# A nanobody against an aminoglycoside phosphotransferase domain protein

A phenylalanine in a loop, beside a helix and a short stretch of strand, marks the site studied here on a bacterial aminoglycoside phosphotransferase domain-containing protein. All structures and binding effects below are computed, and none has been measured.

Target sequence: MENEVPLSGGRITLGVVRVGRTVRRPATASSSFVAELLWDLQREGFTGAPRHLGFDTAGREILSYLPGWVPARFQRWTDPQVAAAGTLLRSFHDATRSSRLTGRHAVVCHHDPGPNNTVFTDDIPTAFIDFDTAAPGDPLEDLGYMAWTWCISSKPTAPPATIQAAQVRVLADAYGLDATSRSRLVDAALDRQARNARWWHSQLAGPFPHVADDSTITGRIRWSEQEHAYTSANRKTFDTALG

Starting nanobody: QVQLVESGGGLVQAGGSLRLSCAASGRTSDLRTMGWFRQAQGKEREFVATIDLINGVTYYTNSVKGRFTISRDDATNTVYLQMNSLKPEDTAIYYCAAARFSILGELTRPEFYRYWGQGTQVTVSS

Numbering runs sequentially along each chain and follows no antibody scheme. The phenylalanine is the target's F46, and the nanobody approaches it with CDR3 residues F101 and I103. Nearby, nanobody R100 forms a salt bridge with target E44, while R32 in CDR1 hydrogen-bonds to the backbone of target A174.

Substitutions are always in the nanobody. Each mutant is built on the best design so far and compared with it.

## F101L and S102P

F101 lies against the target's E44, G45, F46, S91 and A95, and the backbone of S102 hydrogen-bonds to target S91. With leucine and proline in their places, the nanobody is far less likely to bind, by the model, and the starting design stays.

No reliable pose emerges. Leucine offers less surface than an aromatic ring, and proline has no backbone NH to donate, so either could be responsible.

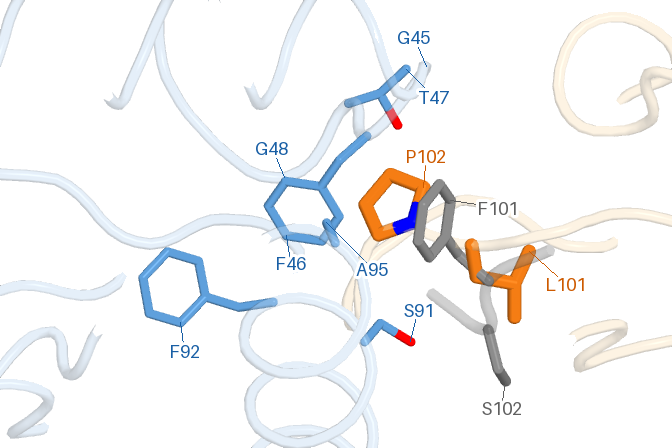
F101L and S102P overlaid on the earlier pose near target F46, S91 and A95, with old side chains gray, new ones orange and target residues blue. The close-ups each come from a single predicted structure, whose polar contacts are dashed; the discussion ignores those that don't recur across predictions.

## L53W and N55G

In CDR2, L53 has no lasting contact with the target, and N55 only grazes target T87, D173 and A174. The modelled interface improves, and both substitutions are carried forward.

Neither W53 nor G55 contacts the target steadily, and nanobody R32 loses its bond to A174. The contacts do not explain the gain, though a change in loop shape might.

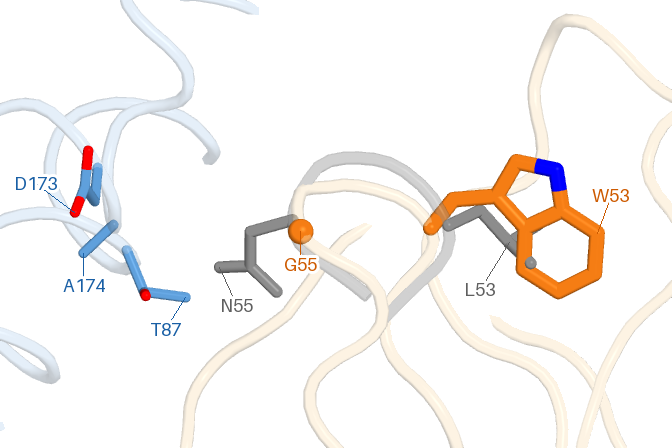
N55G and L53W, with target T87, D173 and A174.

## R32H, S102T and L104V

Nanobody R32 now sits near the like-charged R90 of the target. S102 bonds to target S91, and L104 rests on target A84 and T87. Together, the substitutions are predicted to destabilize the complex severely, so they are dropped.

The model cannot place this mutant with confidence. Any relief of charge repulsion may be outweighed by branching at 102 or a shorter side chain at 104.

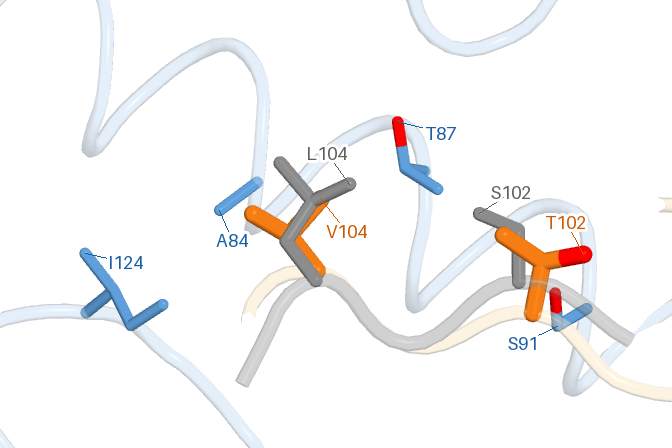
L104V and S102T overlaid on the earlier pose, beside target A84, T87, S91 and I124.

## S102G and L104V

This mutant removes the side chain of S102, whose backbone bonds to target S91, and shortens L104, which covers target A84 and T87. The modelled interface deteriorates sharply, and neither substitution is kept.

G102 retains the backbone bond, and V104 touches target A84 and I124. Nanobody R32 regains its bond to A174, but I54 in CDR2 leaves target R90. Glycine may loosen the loop, or valine may fill its space less well.

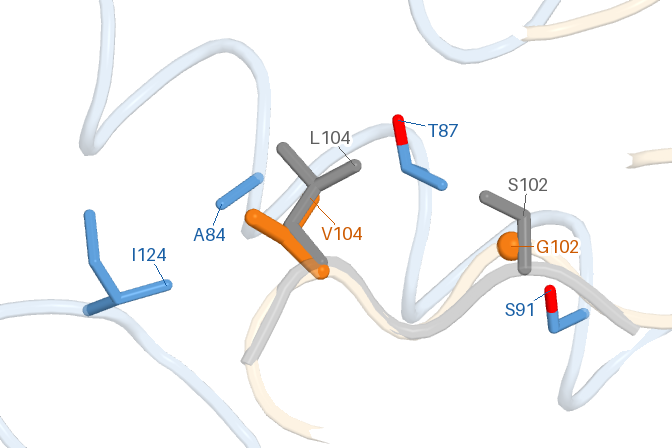
L104V and S102G, with target A84, T87, S91 and I124.

## L104I, G105K and E106Q

L104 meets target A84 and T87. G105 just brushes target I124 and T126, and E106 does the same with T47 and T126. By the model, this mutant is more likely to bind, and it becomes the best design so far.

I104 contacts A84 and I124, K105 lies across I124 and T126, and Q106 only skims T47. The hydrocarbon stem of lysine plausibly covers strand surface that glycine leaves bare, although its share of the gain is unknown.

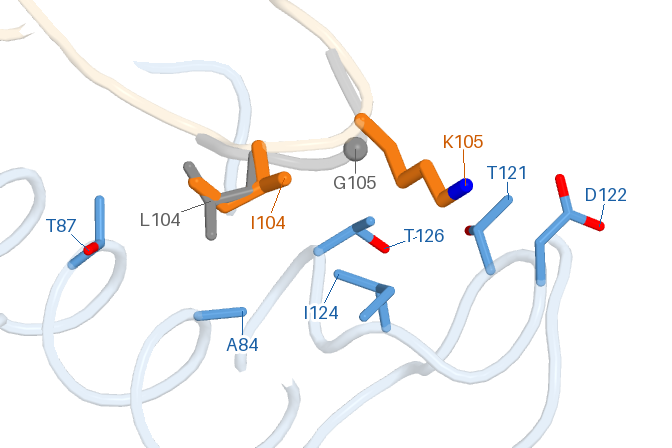
L104I and G105K, with target A84, T87, I124 and T126.

## I54L and F101D

I54 leans on target R90, while F101 spans target E44, G45, F46, S91, D94 and A95. The pair is predicted to be strongly destabilizing and is discarded.

The pose becomes uncertain. Aspartate would put a negative charge near the acidic E44 and D94 while giving up the ring's packing, a likely cost whatever I54L does.

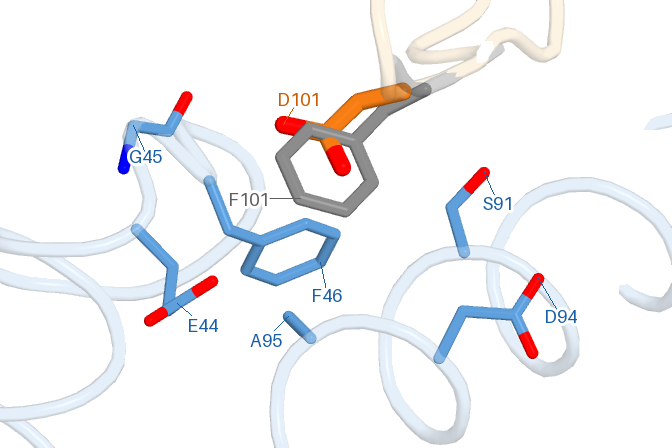
F101D overlaid on the earlier pose, among target E44, F46, S91 and D94.

## S102A and K105L

S102 holds target S91 through its backbone, and K105 rests on target I124 and T126. Alanine and leucine here are predicted to stabilize the complex, and both are retained.

A102 keeps the bond to S91, which needs no serine hydroxyl. L105 keeps lysine's contacts and adds target T121. An uncharged, greasy side chain probably suits this strand surface, though the two substitutions are not tested separately.

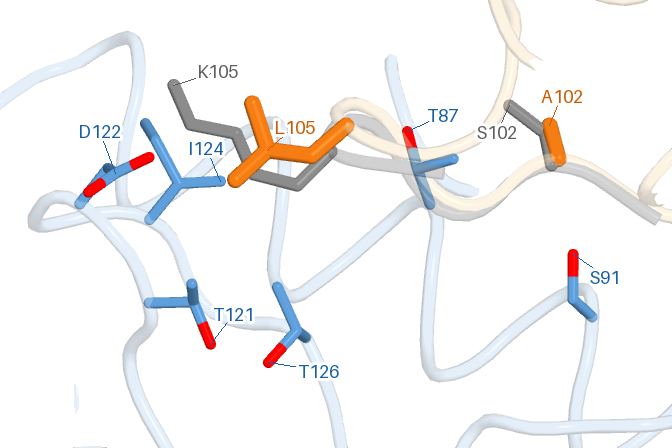
K105L and S102A, with target S91, T121, I124 and T126.

## I103L and I104L

I103 nestles against the target's F46, L88 and T126, and I104 against A84, T87 and I124. With both turned into leucine, the modelled interface deteriorates greatly, and the isoleucines stay.

The model finds no dependable pose. Leucine matches isoleucine in size but branches further from the backbone. Earlier best designs accommodate it at 104, which suggests that 103 is the more shape-sensitive position.

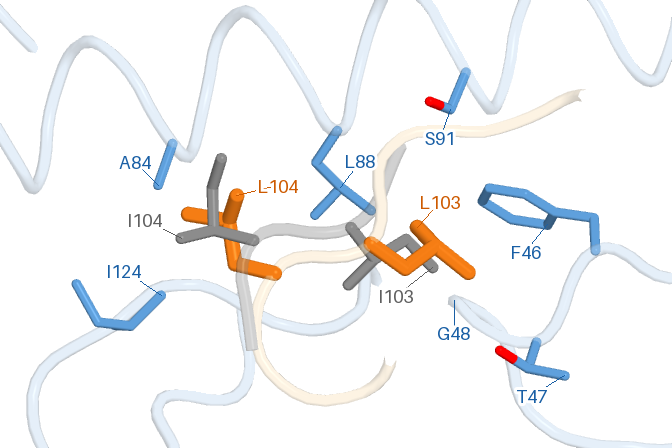
I103L and I104L, near target F46, A84, L88 and I124.

## I54V and F112D

I54 contacts target R90, and F112 in CDR3 has only a glancing contact with target T47. This mutant is much less likely to bind, by the model, and is set aside.

Its placement is unresolved, and such modest contacts hardly explain the loss. F112 may support the CDR3 fold in a way that aspartate cannot.

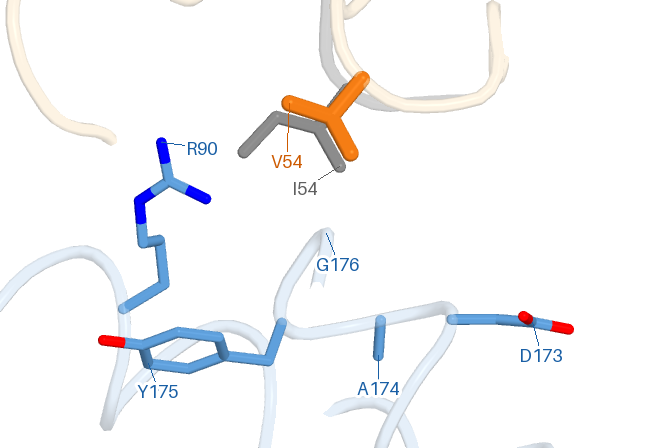
I54V overlaid on the earlier pose, near target R90, D173 and A174.

## R100N and I103L

R100 engages target E44 through a salt bridge and a hydrogen bond to its backbone. I103 sits against target F46, L88 and T126. A large destabilization is predicted, so the best design so far is unchanged.

No convincing pose remains. Asparagine is too short to mimic arginine and has no charge for the salt bridge, while leucine may again fit poorly at 103.

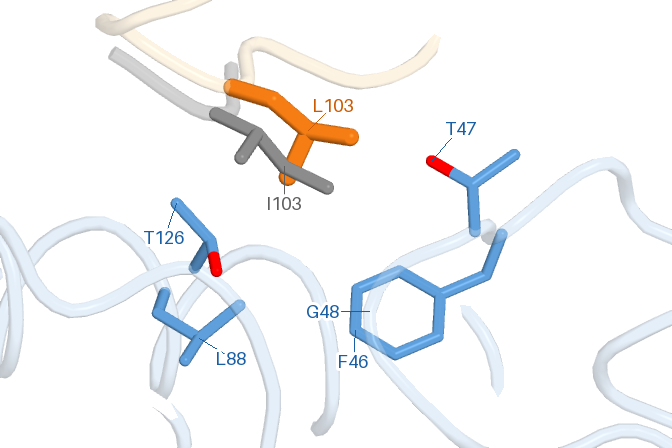
I103L overlaid on the earlier pose, beside target F46, L88 and T126.

## I103Y and L105G

I103 touches target F46, L88 and T126, and L105 covers target T121, I124 and T126. The modelled interface deteriorates markedly, and the mutant is not carried forward.

The model settles on no clear arrangement. Tyrosine may be too bulky for the space at 103, and glycine gives up the side-chain cover on the strand.

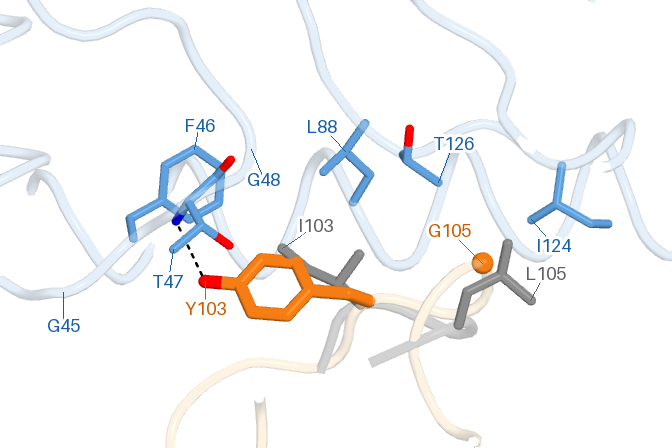
I103Y and L105G, with target F46, L88, I124 and T126.

## I54W, R100L and I103V

These substitutions alter three contacts: I54 with target R90, R100 with target E44, and I103 with target F46, L88 and T126. The model makes binding far less likely, and all three are dropped.

There is no trustworthy pose to inspect. Leucine cannot form the salt bridge, valine may underfill its space, and tryptophan may crowd R90.

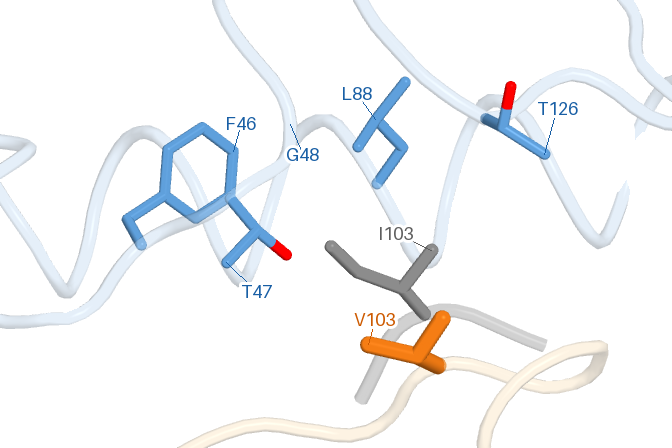
I103V overlaid on the earlier pose, near target F46, L88 and T126.

## A102F and I103L

A102 bonds through its backbone to target S91, next to I103 on target F46, L88 and T126. The substitutions are predicted to destabilize the complex considerably and are not kept.

F102 meets target T87 but loses the S91 bond, and L103 holds only F46. Nanobody R100 trades its hydrogen bond to the E44 backbone for one to the D94 backbone, and R32 bonds to A174 again. I54 leaves R90, and I104 leaves A84. Such widespread changes suggest that the loop is displaced, perhaps by the large ring.

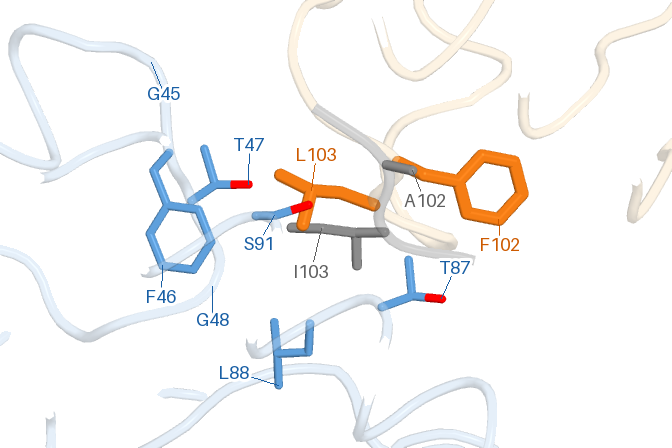
I103L and A102F, with target F46, T87, L88 and S91.

## F101L, I103T and L105M

F101 and I103 both contact target F46, and L105 lies on target T121, I124 and T126. Replacing all three leaves the nanobody much less likely to bind, by the model, so they remain as they are.

The pose is indeterminate. Two smaller side chains, one of them polar, probably weaken the packing around F46, and methionine's effect cannot be separated out.

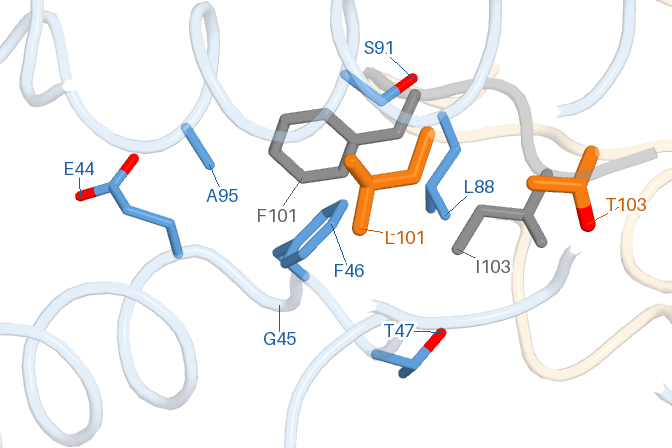
F101L and I103T overlaid on the earlier pose, around target F46, L88, S91 and A95.

## I54P, R100K and A102T

I54 rests on target R90, R100 pairs with target E44, and A102 bonds to target S91. The modelled interface deteriorates steeply, and the mutant is discarded.

The model gives no firm placement. Lysine keeps the charge but lacks arginine's broad hydrogen-bonding group, proline may distort CDR2, and threonine may crowd the helix.

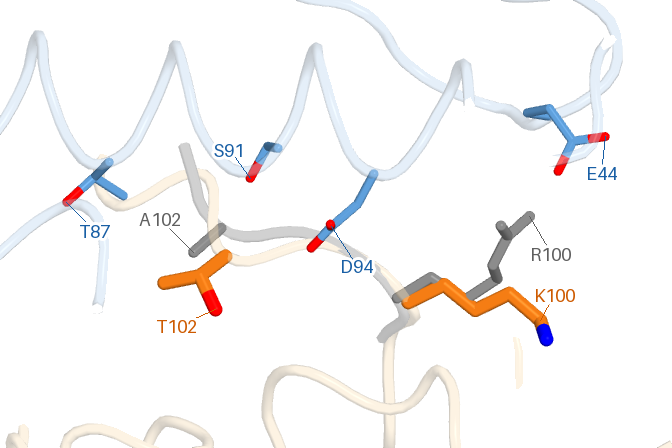
R100K and A102T overlaid on the earlier pose, beside target E44, T87, S91 and D94.

## The best design and what the target favors

The best design overall carries L53W, N55G, S102A, L104I, G105L and E106Q. It has a confidently modelled interface and is predicted to be far more likely to bind than the starting nanobody.

Final sequence: QVQLVESGGGLVQAGGSLRLSCAASGRTSDLRTMGWFRQAQGKEREFVATIDWIGGVTYYTNSVKGRFTISRDDATNTVYLQMNSLKPEDTAIYYCAAARFAIILQLTRPEFYRYWGQGTQVTVSS

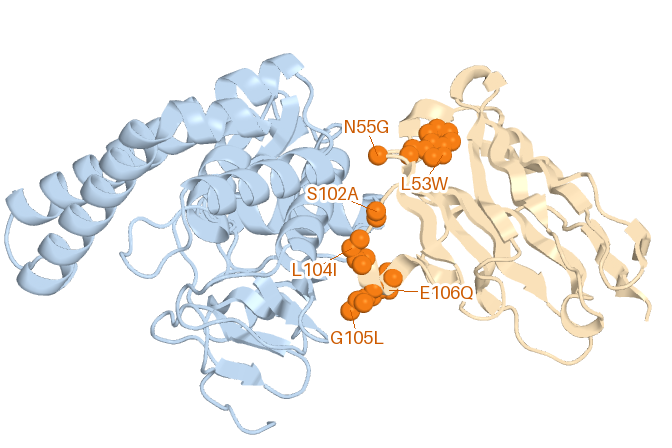
The whole final complex, with the target pale blue, the nanobody pale orange and side chains that differ from the start as orange spheres.

The predictions favor an interface carried by CDR3 positions 100 to 105, although every mutant combines substitutions, so individual preferences are inferred. Arginine at 100 pairs with target E44, whose backbone also takes a hydrogen bond from nanobody R114. Phenylalanine at 101 and isoleucine at 103 pack around target F46. Between them, a small alanine at 102 lets the backbone bond to target S91.

Isoleucine at 104 and leucine at 105 extend the hydrophobic cover over target A84, T87, T121, I124 and T126. In CDR2, the predictions favor keeping I54 against target R90, together with the W53 and G55 pair.

They argue against a smaller or acidic side chain at 101, against glycine, proline, branching or bulk at 102, and against valine at 104. Replacing I54, R100 or I103 is also best avoided, since even conservative substitutions there appear only in mutants predicted to be far less likely to bind.